# A minibinder against recombination endonuclease VII from Asaia

The binder covered a surface of Asaia recombination endonuclease VII that ran from a basic N-terminal loop, across a partly hydrophobic helical face, to a glycine-rich loop. Every structure and binding outcome described here was predicted computationally, and none was measured.

Target sequence: MTRRSKRDPLKSLKDTLRRYGLTIPDYHQKLKAQHYGCAICGQSDFGGLRLSIDHDHQTGAVRGLLCSRCNVGLGHFSDNPEVLIKAADYLIQHEI

Starting binder, 83 residues: QLKYKDLSEEEKEDIIETAIDLAKEEGYPPPKNGRKIAEELIEYVFDNEYKSAIRMLKSNEEYAGYILHLLMVISEEAKELRQ

Co-folded model of the target and the binder:
Amino acid sequence: MTRRSKRDPLKSLKDTLRRYGLTIPDYHQKLKAQHYGCAICGQSDFGGLRLSIDHDHQTGAVRGLLCSRCNVGLGHFSDNPEVLIKAADYLIQHEI
Amino acid sequence: QLKYKDLSEEEKEDIIETAIDLAKEEGYPPPKNGRKIAEELIEYVFDNEYKSAIRMLKSNEEYAGYILHLLMVISEEAKELRQ
């Protein structure tokens, strides 16, 4: 008799959430609070509706759910709010 | 990219039934029209119509958990089939 476990496509997400003490309902509630989009740009992650769990690298605290572009974008600015504000000001100054 | 029209009826049925079963297991029982919802969502996911899927979520708050869980499962299946 052959027995095969049914694959759960959300297993990796569940494992990640468990590391932060979160459940699937917690993730749903965070998505709803963010209007089902990235906390920064508002877009849903293309091809999955799975936003990355963003966390503070020093404290480990979950900050929110971000699309991959916004998550990587913060990293390019070293998660530094002062630099991010200056980058935004730069774009505003050159807006026509 | 694999589109909705590229799926056989057998593949569609398997994806839909799996998503509904997983939603039930997670505590999101299907509403009365739950099968129809799943049929619409699989088309939205495979044709990348996520704006329509989000609109459905926002218009159906009473069973948003069911819809969202279906979206997440179906989206992950689509991603895996496209690899």
């Amino acid at each position: 008799m052959t027995r095969r476990s049914k694959r759960d496509p959300l297993k990796s997400l569940k494992d990640t959430l468990r590391r932060y003490g979160l459940t699937i309902p917690d993730y749903h509630q965070k998505l709803k609070a963010q209007h089902y989009g990235c906390a920064i740009c508002g877009q849903s992650d293309f091809g999955g509706l799975r936003l990355s769990i963003d966390h503070d690298h020093q404290t480990g605290a979950v900050r929110g759910l971000l699309c991959s572009r916004c998550n990587v974008g913060l990293g390019h600015f070293s998660d530094n709010p002062e630099v991010l504000i200056k980058a935004a000001d730069y774009l505003i100054q050159h807006e026509i | 990219q694999l589109k909705y029209k590229d799926l056989s009826e057998e593949e569609k049925e398997d994806i839909i039934e799996t998503a509904i079963d997983l939603a039930k297991e997670e505590g999101y029982p299907p509403p009365k029209n739950g099968r129809k919802i799943a049929e619409e969502l699989i088309e939205y996911v495979f044709d990348n119509e996520y704006k329509s899927a989000i609109r459905m979520l926002k218009s159906n708050e009473e069973y948003a958990g069911y819809i969202l869980h279906l979206l997440m499962v179906i989206s992950e299946e689509a991603k895996e089939l496209r690899q």

Binder helix 4 lay along target Pro9, Leu10, Tyr27 and His28, helix 1 met the N-terminal loop, and helix 3 reached target Tyr36 and Gly47. Each round mutated the template, the best design up to that point, and was judged against it. Target residues are labelled as such below; all others belong to the binder.

## Helix 4 and its neighbours

Round 1 placed serine in place of Gly65 and arginine in place of Glu80, and predicted binding was improved. Ser65, like the glycine, only grazed target His28. Glu80 had brushed target Pro9, whereas Arg80 lay against target Arg7 despite their shared charge. Asp14 and Glu77 both formed salt bridges to that target arginine, which may have outweighed the repulsion. Both mutations entered the template.

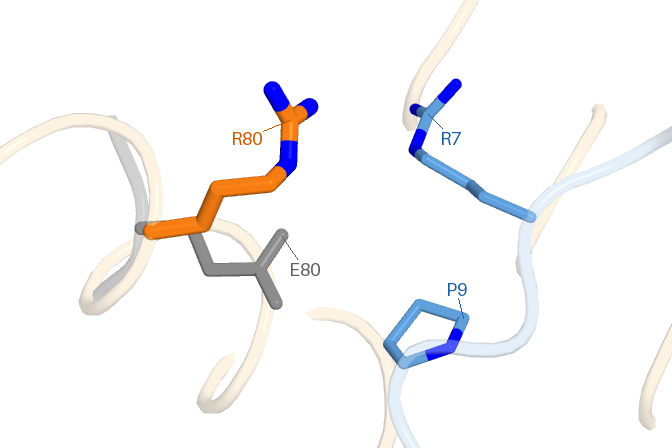
Arginine in place of Glu80 near target Arg7 and Pro9, with the old side chain gray, the new one orange and target residues blue. Only one of the repeated predictions is pictured each time, with dashes for its possible hydrogen bonds; a bond that most other predictions lack is treated as absent in the text.

In round 2, with histidine in place of Tyr50 and lysine in place of Leu68, predicted affinity fell sharply. His50 stayed against target Asp45 and exchanged target Gly48 for Phe46. Leu68 had touched target His28, Leu31 and Tyr36, but lysine kept only the histidine. A charge may have suited this largely nonpolar patch poorly. The template was retained.

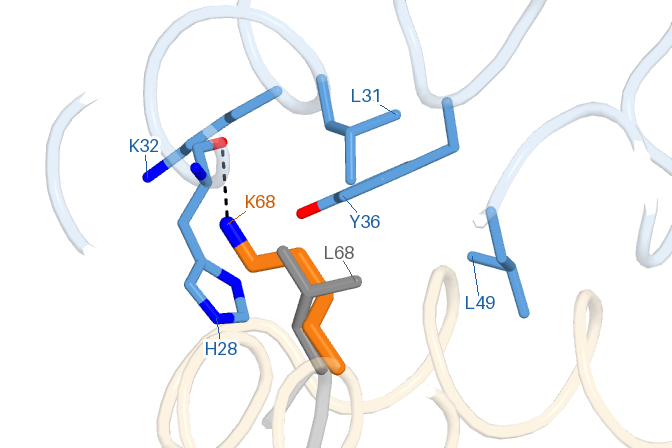
Lysine in place of Leu68, with target His28, Leu31 and Tyr36.

The round 3 design, with leucine in place of Ile15 and phenylalanine in place of Arg80, underperformed in silico and was dropped. Position 15 lost its marginal contact with target Arg7. Phe80 still rested on that arginine, but the salt bridge from Asp14 disappeared, as did the contact between Thr18 and target Pro9.

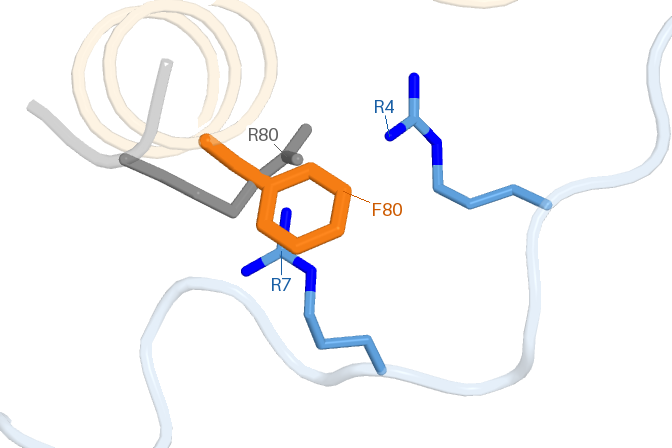
Phenylalanine in place of Arg80, with target Arg4 and Arg7.

Valine in place of Ile15 and histidine in place of Leu68 reduced predicted binding in round 4. Val15 fell short of target Arg7. His68 preserved the leucine's contacts and added a hydrogen bond to the backbone of target Gly47, but neighbouring His69 lost its bond to target His28. The new bond may not have repaid the cost of burying a polar ring, and neither mutation was kept.

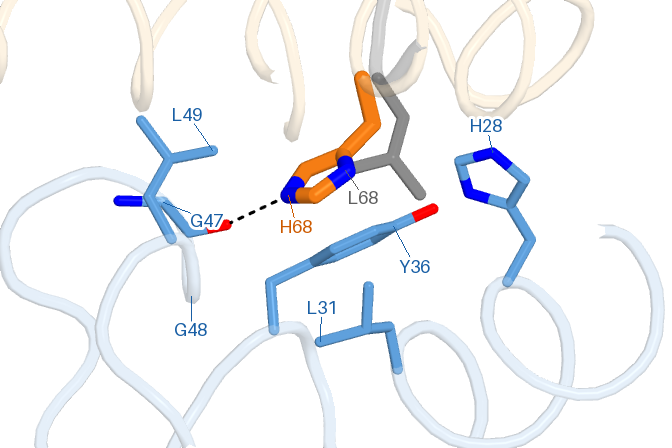
Histidine in place of Leu68, with target His28, Leu31, Tyr36 and Gly47.

## The flanks formed by helices 1 and 3

Round 5 tested methionine in place of Glu26 and threonine in place of Leu57; predicted binding was greatly reduced. The original side chains had met target Ile24 and Tyr36, respectively. The variant could not be placed reliably on the target, so no new contacts were available to explain the loss. It was discarded.

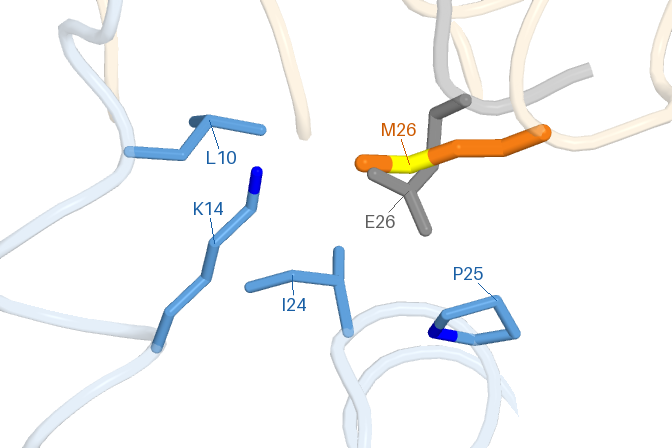
Methionine in place of Glu26, with target Lys14 and Ile24.

With phenylalanine in place of Leu22 and aspartate in place of Glu77, predicted affinity fell in round 6. Phe22 extended the leucine's contact with target Pro9 to target Arg4, Arg7 and Asp8. Asp77, however, lost the salt bridge to target Arg7, perhaps because it was a methylene too short. The template stood.

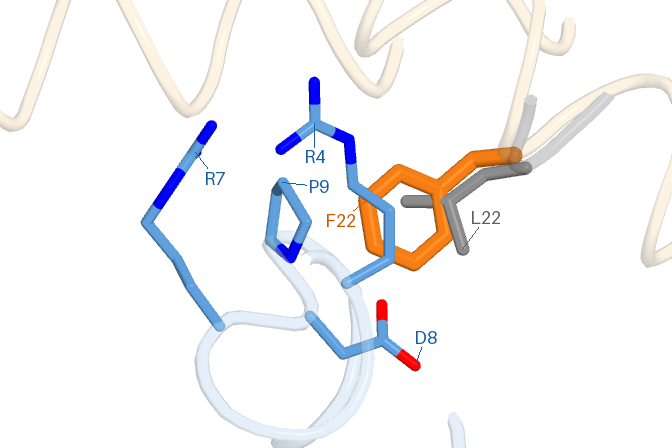
Phenylalanine in place of Leu22, with target Arg4, Arg7, Asp8 and Pro9.

Round 7 combined aspartate in place of Glu26 with valine in place of Leu71, leaving predicted binding essentially unchanged. Position 26 traded contact with target Ile24 for a salt bridge to target Lys14, while the shorter Val71 no longer reached target Leu49. Gains and losses may have cancelled, and the pair was not adopted.

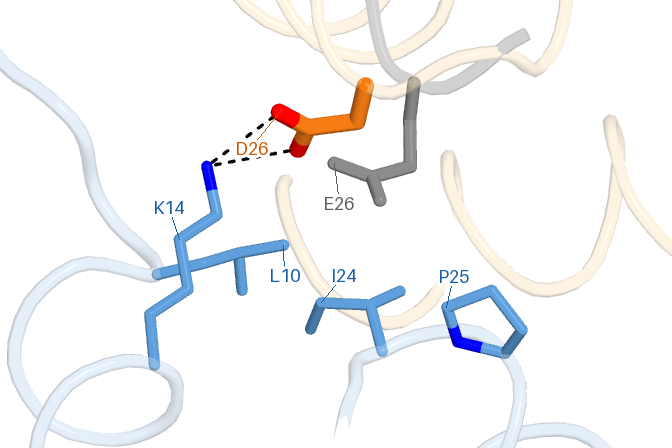
Aspartate in place of Glu26, with target Lys14 and Ile24.

In round 8, phenylalanine in place of Tyr50 and threonine in place of Ile54 lowered predicted affinity. The ring at position 50 shifted from target Asp45 and Gly48 to target Phe46 and Gly47. Ile54 had nestled against target Ser44 and Leu49, whereas threonine only skimmed the serine, suggesting a loss of useful hydrophobic contact. Both mutations were set aside.

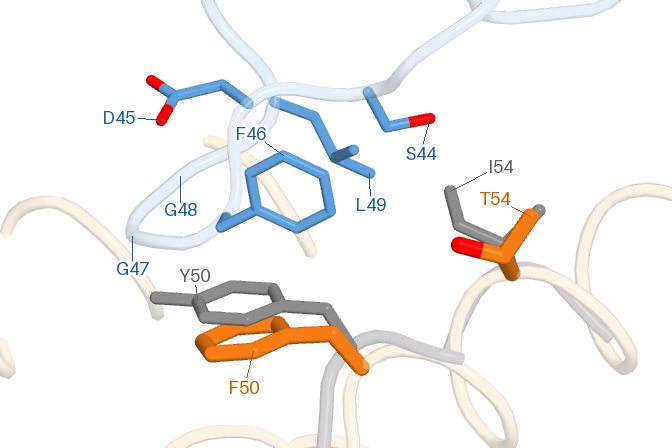
Phenylalanine in place of Tyr50 and threonine in place of Ile54, with target Ser44 through Leu49.

## Around target Pro9 and His28

Round 9 introduced isoleucine in place of Glu26 and serine in place of Glu76, and the design underperformed in silico. The respective contacts with target Ile24 and Pro9 persisted, and Ser76 added a hydrogen bond to the proline's backbone. Losses elsewhere may have mattered more: Ile54 and Leu71 parted from target Leu49, and His69 no longer bonded to target His28. The template was kept.

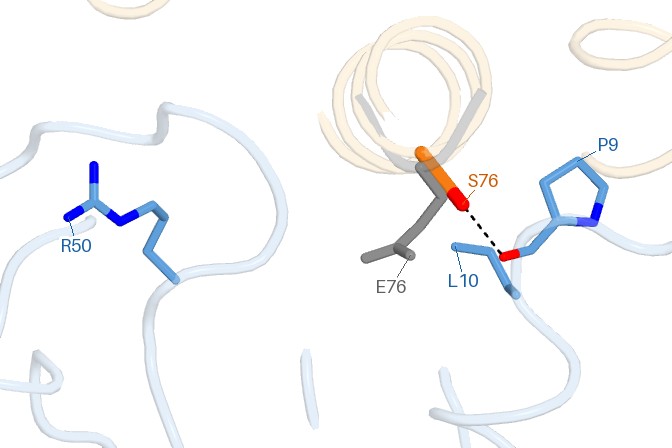
Serine in place of Glu76, with target Pro9, Leu10 and Arg50.

Phenylalanine in place of Tyr28 and lysine in place of Ser52 left predicted affinity about level in round 10, and neither was carried forward. Lacking the hydroxyl, Phe28 lost the hydrogen bond to target His28 but still leaned on that residue and reached target Ile24. The bond therefore appeared dispensable. Position 52 had no stable target contact with either side chain.

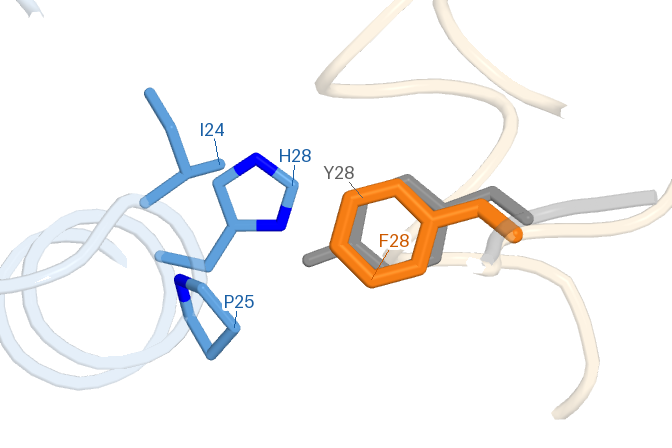
Phenylalanine in place of Tyr28, with target Ile24, Pro25 and His28.

For round 11, histidine in place of Met72 accompanied glutamine in place of Glu77, and predicted binding was reduced. His72 remained against target Leu10 and Tyr27 while exchanging target His28 for Leu13. Neutral Gln77 let go of target Arg7 and Pro9. Either the missing salt bridge or a polar ring among hydrophobic residues could have been responsible. The pair was rejected.

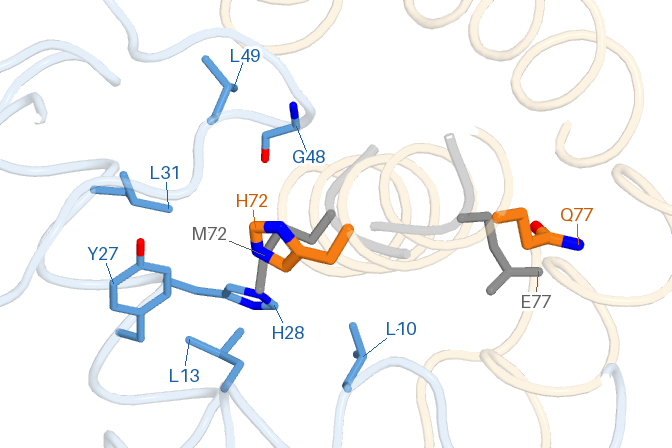
Histidine in place of Met72 and glutamine in place of Glu77, with target Leu10, Leu13, Tyr27 and His28.

Round 12 brought glutamate in place of Asp14 and leucine in place of Glu77; predicted affinity fell, and the template was retained. Leu77 still touched target Pro9, but Glu14 had no lasting partner. Neither position now paired with target Arg7, which suggested that nonpolar contact could not substitute for charge pairing here.

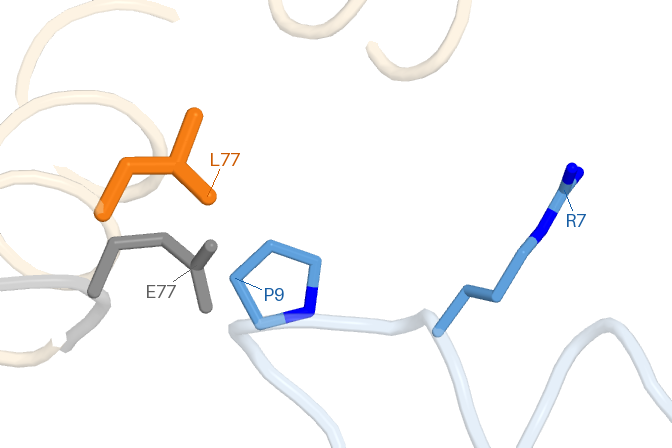
Leucine in place of Glu77, with target Arg7 and Pro9.

## The target's loops and the face between them

In round 13, with tryptophan in place of Leu22 and isoleucine in place of Leu57, predicted affinity rose. Where leucine had met only target Pro9, Trp22 spread across target Arg7, Asp8 and Pro9. It also hydrogen-bonded to the arginine's backbone, which an indole can do and a phenyl ring cannot. Ile57 maintained the contact with target Tyr36, and Asp14 lost its salt bridge. Tryptophan seemed the likelier contributor, although it was never tested alone. Both mutations joined the template.

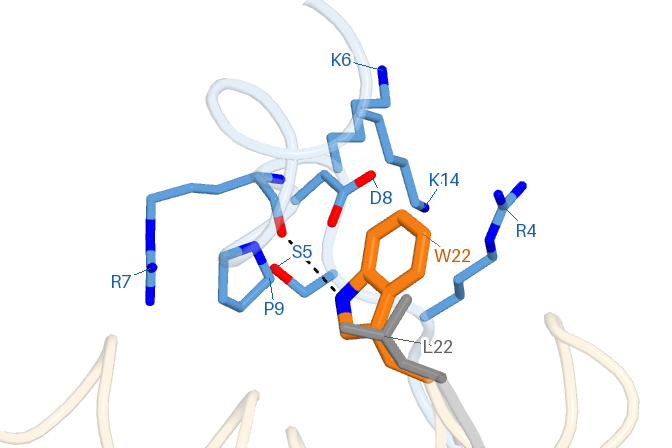
Tryptophan in place of Leu22, with target Arg7, Asp8 and Pro9.

Alanine in place of Leu71 and phenylalanine in place of Met72 reduced predicted binding in round 14. Phe72 added target Leu13 and Leu31 to the methionine's contacts, but Ala71 lost target Phe46 and scarcely reached target Leu49. Trp22 and Tyr50 also lost hydrogen bonds to the target backbone, possibly reflecting a shift in how the binder sat. Neither mutation was retained.

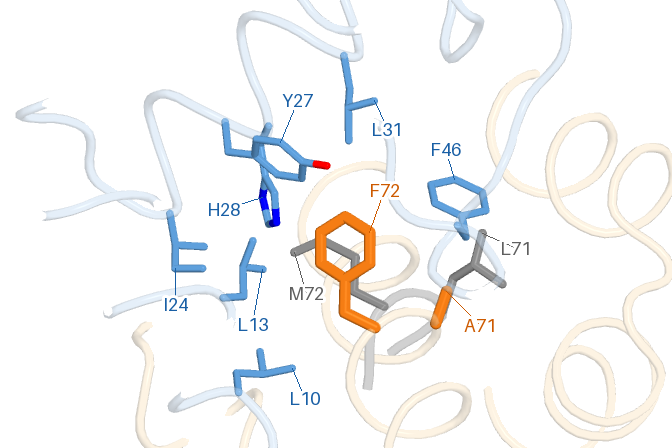
Phenylalanine in place of Met72 and alanine in place of Leu71, with target Leu10, Leu13, Tyr27, Leu31 and Phe46.

The round 15 design, carrying alanine in place of Leu68 and tyrosine in place of Leu71, outperformed the template in silico and replaced it. Ala68 gave up target Leu31 and only brushed target His28, Tyr36 and Leu49. Position 71 moved from target Phe46 to target Gly48 and Leu49. Meanwhile, Ile54 reached target Leu49, and Lys58 bonded to the backbone of target His35. Pairing a small side chain with a large one may have let the binder settle against these loops.

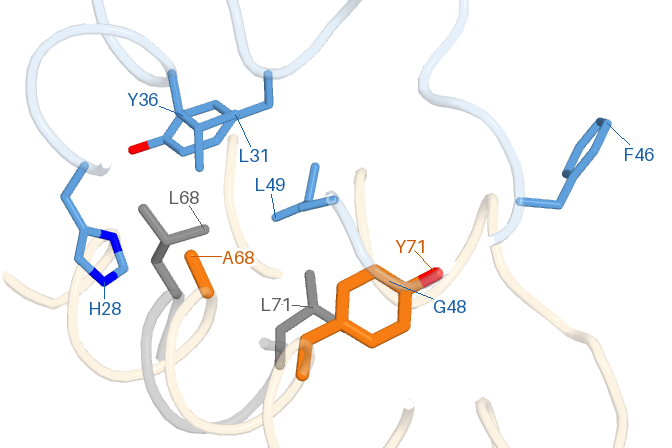
Alanine in place of Leu68 and tyrosine in place of Leu71, with target His28, Tyr36, Gly48 and Leu49.

Round 16 put aspartate in place of Glu25 and glutamate in place of Arg80, and predicted affinity fell. The shorter Asp25 lost a salt bridge to target Arg4. Although opposite in charge to target Arg7, Glu80 did not engage it as arginine had, and the Trp22 hydrogen bond and Glu77 salt bridge to that residue vanished. The template stayed as it was.

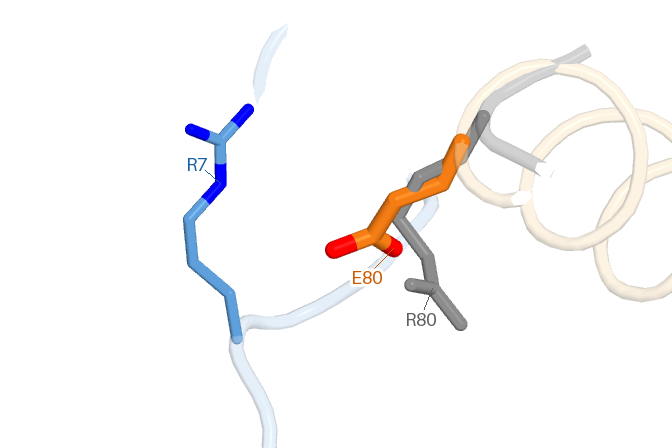
Glutamate in place of Arg80, with target Arg7.

With valine in place of Ile54 and arginine in place of Lys58, predicted binding was about unchanged in round 17. Val54 kept target Ser44 but lost target Leu49. Arg58 preserved the backbone hydrogen bond to target His35 without the lysine's packing against target His35 and Tyr36. New contacts from Ala68 to target Tyr36 and from Met72 to target His28 may have compensated. Neither mutation was adopted.

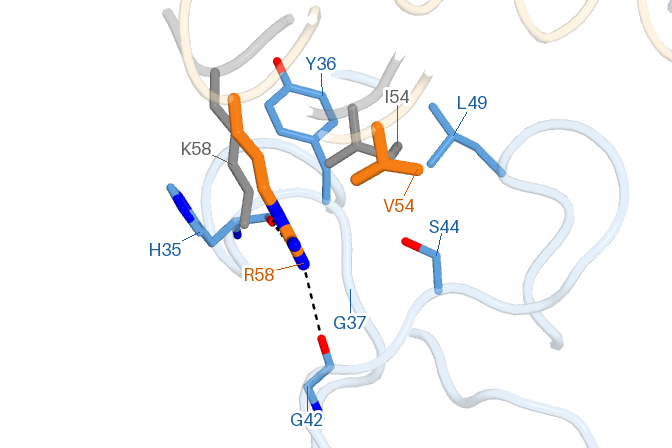
Arginine in place of Lys58 and valine in place of Ile54, with target His35, Tyr36, Ser44 and Leu49.

## The whole interface

The best design came from round 15 and carried Trp22, Ile57, Ser65, Ala68, Tyr71 and Arg80. Its predicted binding was greatly improved over the start, and its interface was modelled with confidence.

Final binder: QLKYKDLSEEEKEDIIETAIDWAKEEGYPPPKNGRKIAEELIEYVFDNEYKSAIRMIKSNEEYASYIAHLYMVISEEAKRLRQ

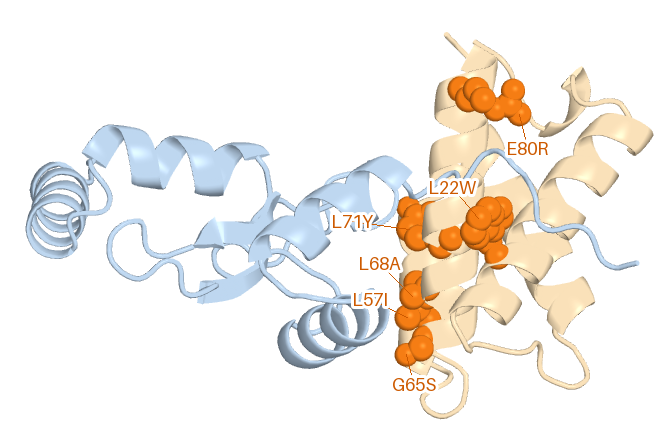
The final complex, with the target pale blue, the binder pale orange and side chains that differ from the start as orange spheres.

Because mutations came in pairs, preferences at single positions remained inferences. At the target's basic loop, the predictions favored tryptophan at position 22, glutamates at 25 and 77 to reach target Arg4 and Arg7, and arginine at 80. On the central face, they favored designs that retained nonpolar Met72 and Val73, hydrogen-bonding His69 and an aromatic ring at 28. Toward target Tyr36 and Leu49, they favored aliphatic residues at 54 and 57, a long basic side chain at 58, and tyrosine at 71 paired with alanine at 68.

The predictions disfavored designs that shortened or neutralized Glu77, replaced the acid at 26 with a hydrophobic residue, put lysine or histidine at 68, or put threonine at 54 or 57. An added local contact was often not enough when interactions elsewhere on the interface were lost.